# A minibinder against ribose 5-phosphate isomerase B

The target is ribose 5-phosphate isomerase B from the Parcubacteria group.

Target sequence: MILKQIIYLGADHRGYKLKNRLAAFLHTQGYTVHDVGTHDSRIADYPDVAKLVAKKIGKRANLGILVCSTGIGMDIAANKFHGVRAGTVWQESVAARSRREDDVNVLCLPADYVTFGVAKRIVIRWLHSSFLPVDRYQRRKRKIAKLER

Starting binder: NKKKKKKKEFLEAAKQFAKLMKIAKENAENMTLSELLELESEMEKAAIVIVKYQKEKNDDDDDDDGNKKGGGLDDIVEAAFDFLDELIEKKQ

All structures here are predicted, and every verdict on binding is computed from them rather than measured.

## Around the target's Arg100 and Arg125

The first trial pairs K5R with I88F, and predicted binding is improved. Position 5, in the binder's first helix, makes no lasting target contact with either side chain. On helix 3, Ile88 only grazes the target's Arg125, whereas Phe88 packs against it, while the binder's Leu37 picks up the target's Ile124 and His128. An aromatic ring suits an arginine's flat guanidinium group, so Phe88 is the likelier contributor, though it is not tested alone. Both changes enter the current lead.

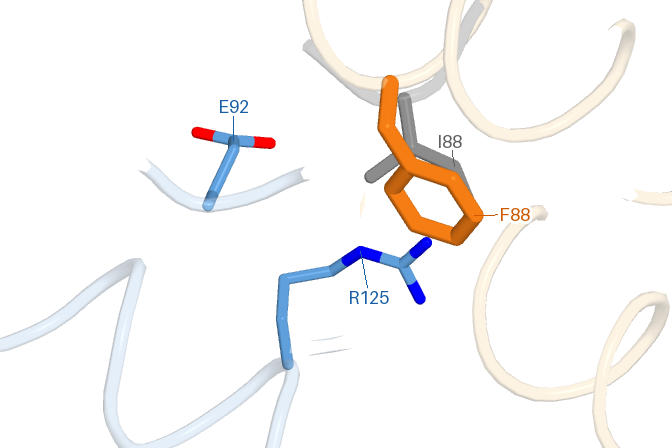
I88F near the target's Glu92 and Arg125, with the old side chain in gray, the new in orange and target residues in blue. Only one of the repeated predictions is pictured each time, with dashes for its possible hydrogen bonds; the text follows the consensus of the predictions, so the two can differ.

With E40W and E89Y, the modelled interface deteriorates sharply, and no reliable pose emerges. In the current lead, Glu40 on helix 2 forms salt bridges with the target's Arg100 and Arg125, and Glu89 hydrogen-bonds to the target's Ser93. Large rings may fit poorly in these polar sites, but either could be responsible.

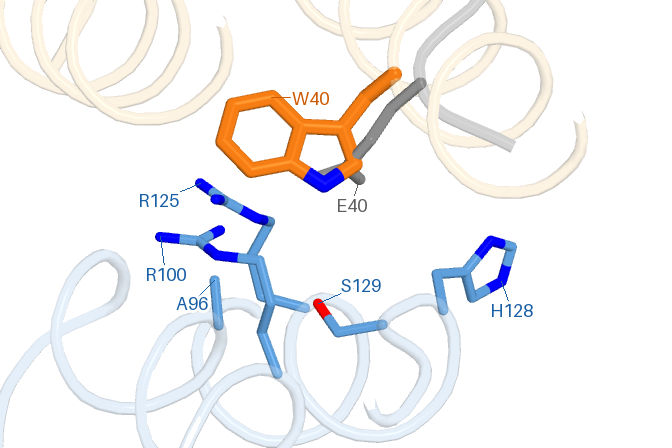
E40W among the target's Arg100, Arg125 and His128.

Combining E40L, I48L and D74Y also has a strongly negative predicted effect. The changes remove Glu40's charge, reshape the side chain resting on the target's Pro133, and put a ring where Asp74 meets the target's Val134. The binder can no longer be placed with confidence, so the cause stays open.

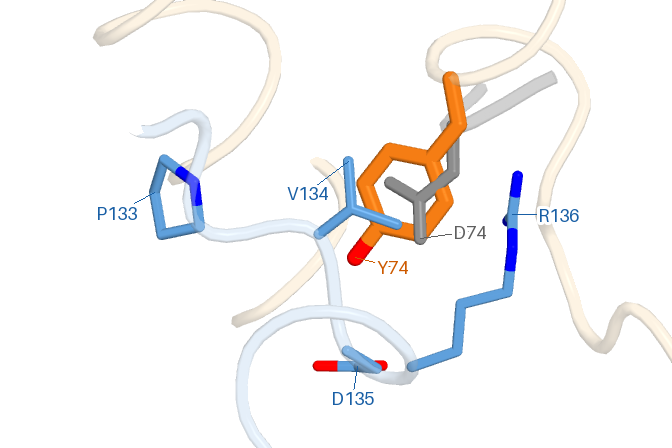
D74Y beside the target's Pro133, Val134 and Asp135.

## The target's Ser130 and the binder's loop

E44V leaves predicted binding essentially unchanged. Glu44, on helix 2, lies against the target's Ser129 and Ser130 and hydrogen-bonds to the latter; valine only brushes the target's Ser130 and Leu132. Those hydrogen bonds seem dispensable, perhaps because water competes well for them. Glu44 stays.

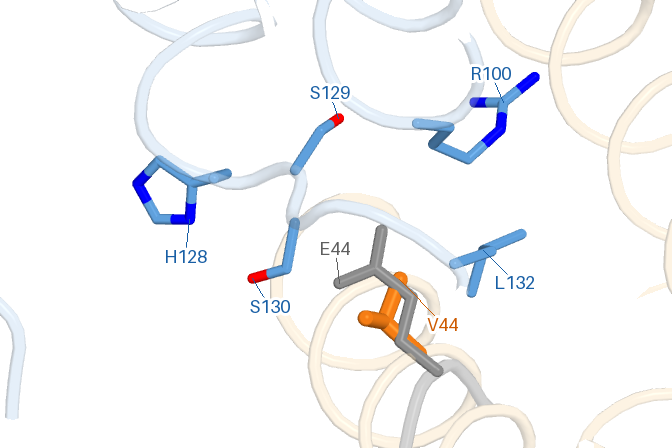
E44V facing the target's Ser129, Ser130 and Leu132.

The next trial, D65E, makes no real difference in silico. It lengthens an acid in the binder's loop between helices 2 and 3, and neither version engages the target steadily. It is not kept.

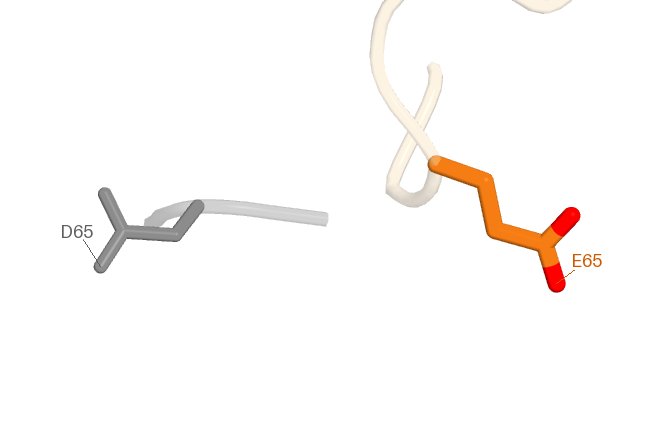
D65E, with no target residue close enough to draw.

## The face of the binder's helix 3

When D63W, F81Q and D85N come together, predicted binding is greatly reduced and the pose becomes uncertain. Asp63 is a loop residue without steady target contacts. Phe81, however, packs against the target's Arg100 and Leu132, and Asp85 pairs with the target's Arg100 and Arg125. Losing both a ring and a complementary charge plausibly explains the result, although their shares cannot be separated.

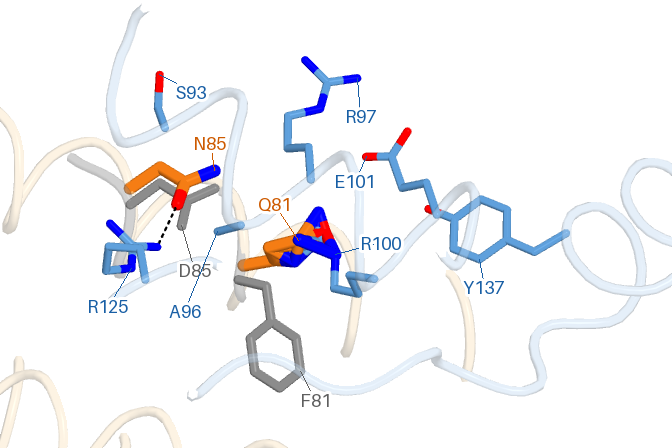
F81Q and D85N near the target's Ser93, Arg100 and Arg125.

D64P with D65E performs about as well as the current lead in silico. Proline restricts the backbone, but neither loop position holds a target contact before or after. Both are dropped.

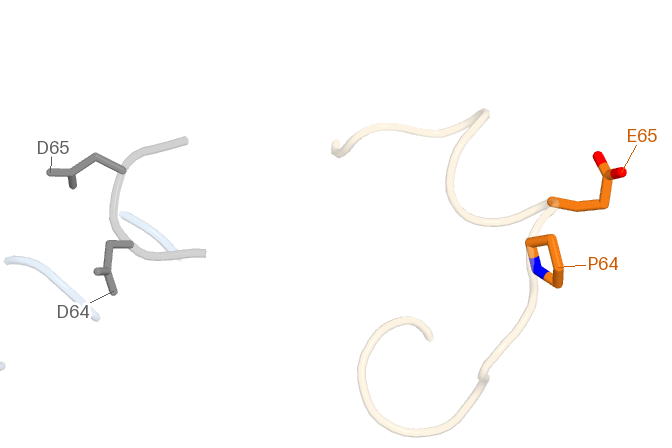
D64P and D65E, with no target residue within drawing range.

For D75N, the predicted effect is neutral. Asp75 on helix 3 only skims the target's Arg136, and asparagine has no persistent contact. So marginal a charge apparently adds little, and the current lead stands.

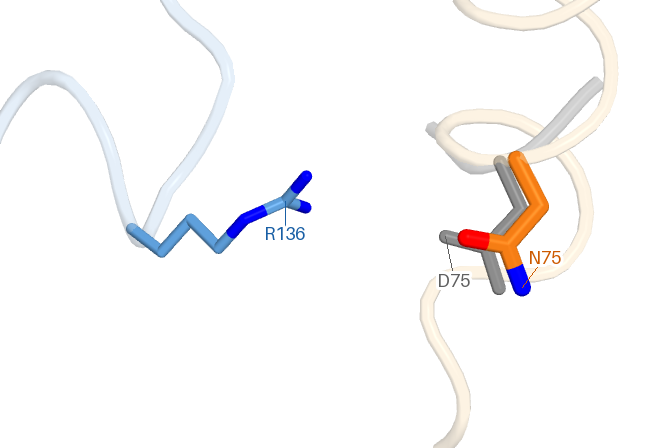
D75N next to the target's Arg136.

## Along the binder's helix 2

E40R underperforms badly in silico, yielding no dependable pose. An acid that bridged the target's Arg100 and Arg125 becomes a long, positive side chain. Repulsion, possibly with crowding, is the natural inference, and this time a single change is responsible.

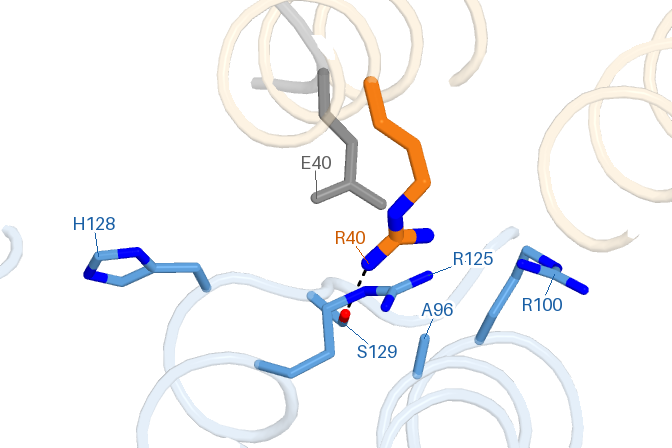
E40R by the target's Arg100 and Arg125.

With L33W, the modelled interface improves. Leu33 makes no steady target contact, but tryptophan reaches the target's Arg121, Ile124 and Arg125 and hydrogen-bonds to its Glu92. Indole suits such a mixed surface: its broad face can cover isoleucine and the arginine stems while its NH serves the carboxylate. This apparently outweighs a lost hydrogen bond from the binder's Glu44 to the target's Ser130. Trp33 joins the current lead.

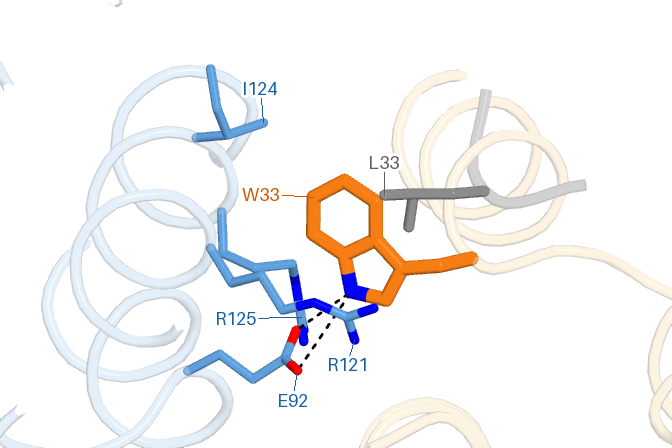
L33W against the target's Glu92, Arg121, Ile124 and Arg125.

Next come E44H, I48K and V51L, which together outperform the current lead in silico. Like Glu44, His44 packs on the target's Arg100 and Ser129, but it also covers Ser130 and Leu132, hydrogen-bonding to Ser130. Lys48 trades isoleucine's contact with the target's Pro133 for a hydrogen bond to that same serine. Leu51 keeps Val51's contact with the target's Pro133 but loses Val134.

Elsewhere, the binder's Asp74 and Glu78 regain contacts with the target's Asp135 backbone and Val134, respectively, while the binder's Lys55 loses its salt bridge to Asp135. The helix may sit better along the target's loop, but no single change can claim the gain. All three are carried forward.

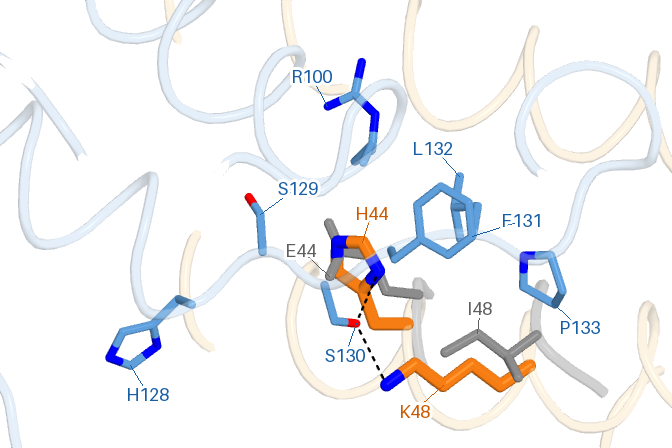
E44H and I48K along the target's Ser129, Ser130, Leu132 and Pro133.

## The periphery and the target's His128

Predicted binding is unchanged by L11E and K57Q. These positions, in binder helices 1 and 2, have no stable target contacts in either form. Neither change is retained.

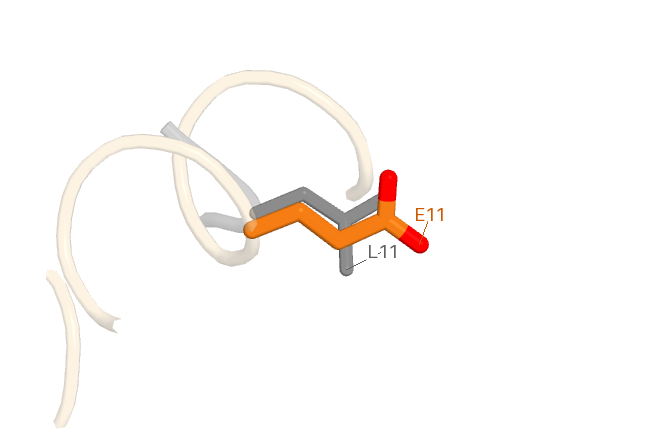
L11E, with no target residue near enough to show.

The pairing of S41V and D74E leaves the modelled interface about level. Val41 packs on the target's His128, which serine hardly reached, and Glu74 preserves aspartate's contacts with the target's Val134 and Asp135 backbone. Meanwhile, the binder's His44 loses its hydrogen bond to the target's Ser130 and its packing on Leu132. Gains and losses may cancel, and the current lead is kept.

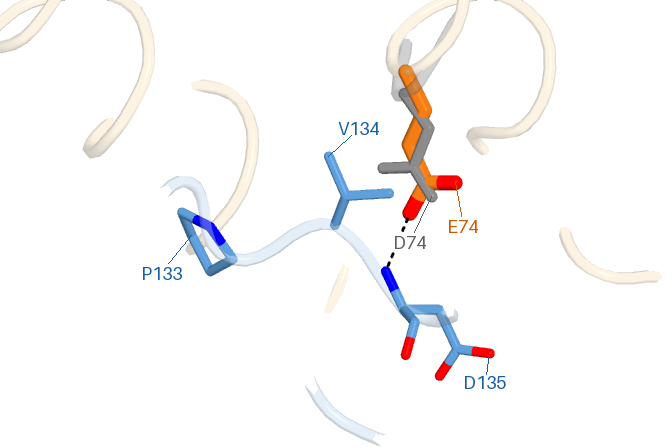
D74E alongside the target's Pro133, Val134 and Asp135.

## The middle of the binder's helix 2

L37Y, H44L and A47L together have a large negative predicted effect. Leu37 sat on the target's Ile124 and His128; Tyr37 instead packs on Glu92 and Arg125 and hydrogen-bonds to Glu92. The binder's Trp33 loses its own bond to that glutamate and its packing on the target's Ile124 and Arg125, suggesting that the rings compete for one site. Leu44 also gives up the target's Ser130, and Leu47 loses alanine's faint contact with Leu132, so tyrosine may not be the only cause.

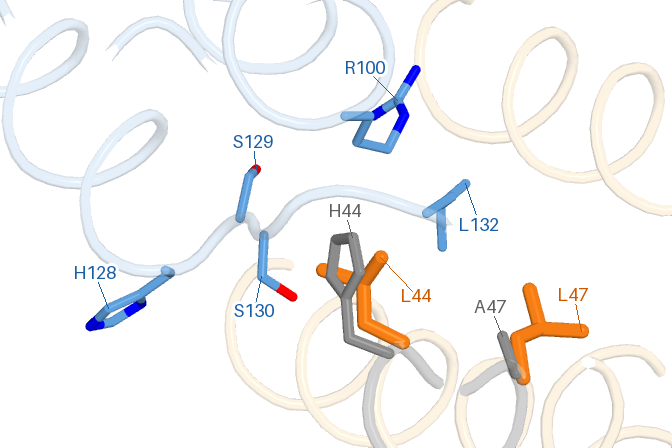
H44L and A47L near the target's Arg100, Ser130 and Leu132.

After L37A, E40K and F88V, predicted binding falls steeply. Ala37 scarcely reaches the target's His128, Lys40 puts positive charge beside the target's Arg125, and Val88 still meets that arginine, but without a ring. The pose shifts, and the binder's Trp33 leaves the target's Glu92 and Arg121. Repulsion would agree with E40R, though reduced packing may contribute too.

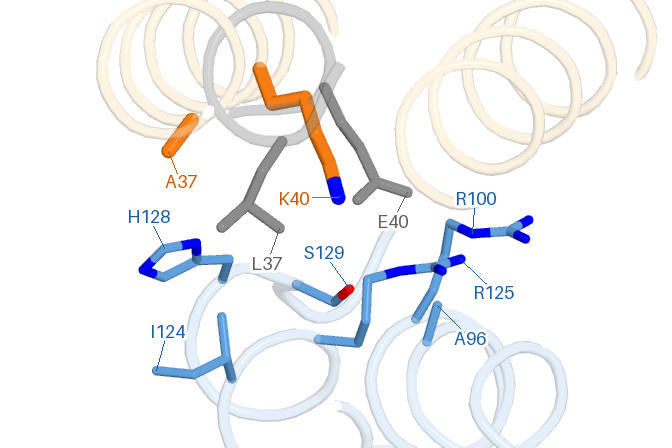
L37A and E40K by the target's Ile124, Arg125 and His128.

E40A with G70S is roughly neutral in silico. Alanine surrenders the salt bridges to the target's Arg100 and Arg125, while Ser70, in the binder's loop, hydrogen-bonds to the target's Asp135, which glycine only grazed. Either serine compensates or the bridges matter less than their appearance suggests. The earlier setbacks at position 40 may therefore owe more to what was introduced than to what was lost. Neither change is adopted.

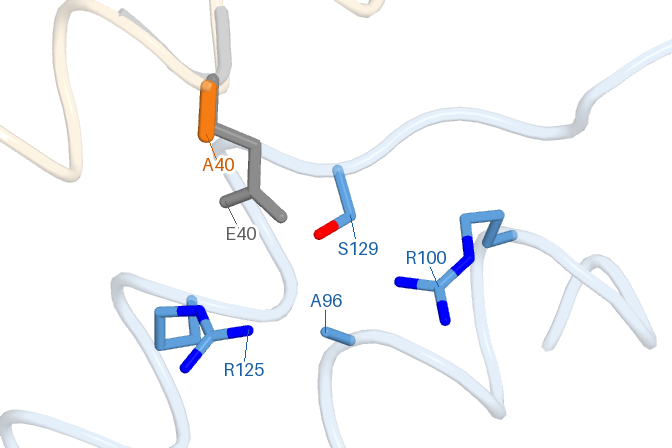
E40A near the target's Arg100 and Arg125.

The modelled interface deteriorates with E40Y and H44W. Tyr40 exchanges the salt bridges for packing on the target's His128 and Ser129, with a hydrogen bond to Ser129. Trp44 covers the same target residues as histidine but lacks its hydrogen bond to Ser130. Large rings one helical turn apart may crowd each other, though the contacts alone do not settle this.

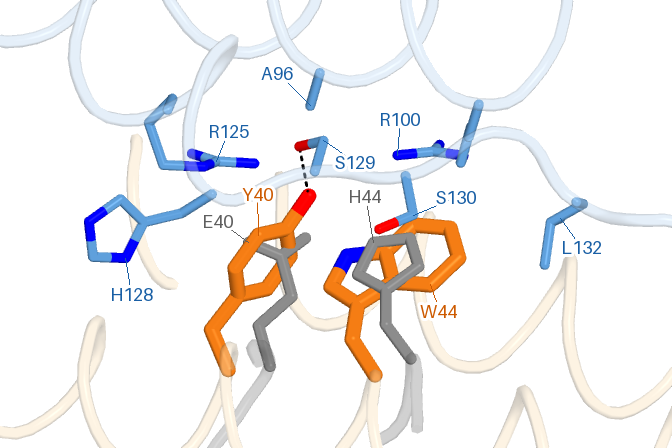
E40Y and H44W around the target's Arg100, His128, Ser129 and Ser130.

H44S and G70Q bring no appreciable change in predicted binding. Ser44 retains only a glancing contact with the target's Ser130, Gln70 stays as marginal to the target's Asp135 as glycine was, and the binder's Leu51 gains the target's Val134. As with E44V, a small residue is tolerated, which cautions against crediting histidine for the earlier gain. The current lead remains.

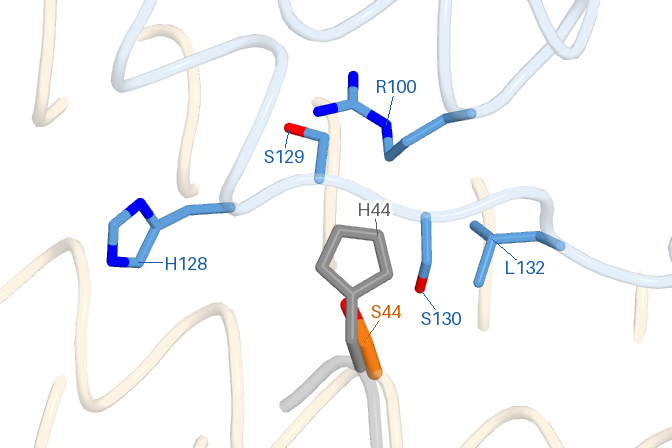
H44S opposite the target's Ser129, Ser130 and Leu132.

## The complete interface

The best design carries K5R, L33W, E44H, I48K, V51L and I88F. It far outperforms the starting binder in silico, with a confidently predicted interface.

Final binder: NKKKRKKKEFLEAAKQFAKLMKIAKENAENMTWSELLELESEMHKAAKVILKYQKEKNDDDDDDDGNKKGGGLDDIVEAAFDFLDELFEKKQ

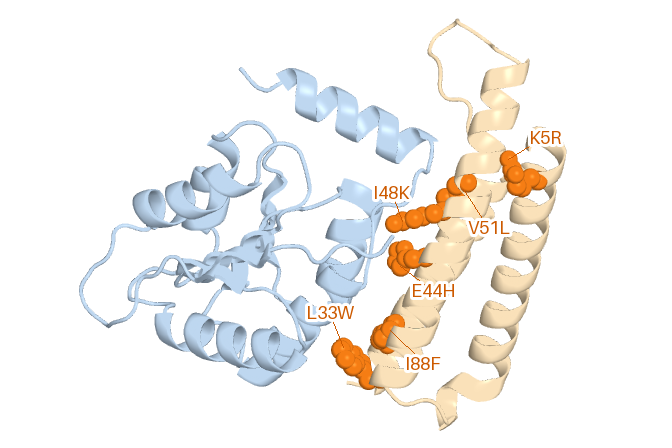
The final complex, with the target in pale blue, the binder in pale orange and the changed side chains as orange spheres.

The predictions favor aromatic packing around the target's arginines. The binder's Trp33 has the clearest support, covering the target's Arg121, Ile124 and Arg125 while bonding to Glu92. On less direct evidence, they favor binder rings at 81 and 88, leucine at 37, an acid at 85 facing the target's Arg100 and Arg125, and a hydrogen-bonding residue at 89 for its Ser93. Binder position 40 suits glutamate, with alanine tolerated alongside Ser70.

Along the target's loop from Ser129 to Val134, the models favor the binder's His44, Lys48 and Leu51 as a set, though 44 also accepts small residues. The binder's acidic Asp74 and Glu78 complete that edge, meeting the target's Val134 through Tyr137. The predictions argue against positive charge at binder position 40 and, more tentatively, against bulky rings at 37 or 40 and shrinking 37, 81 or 88. Changes away from the contact surface offer little predicted benefit by themselves.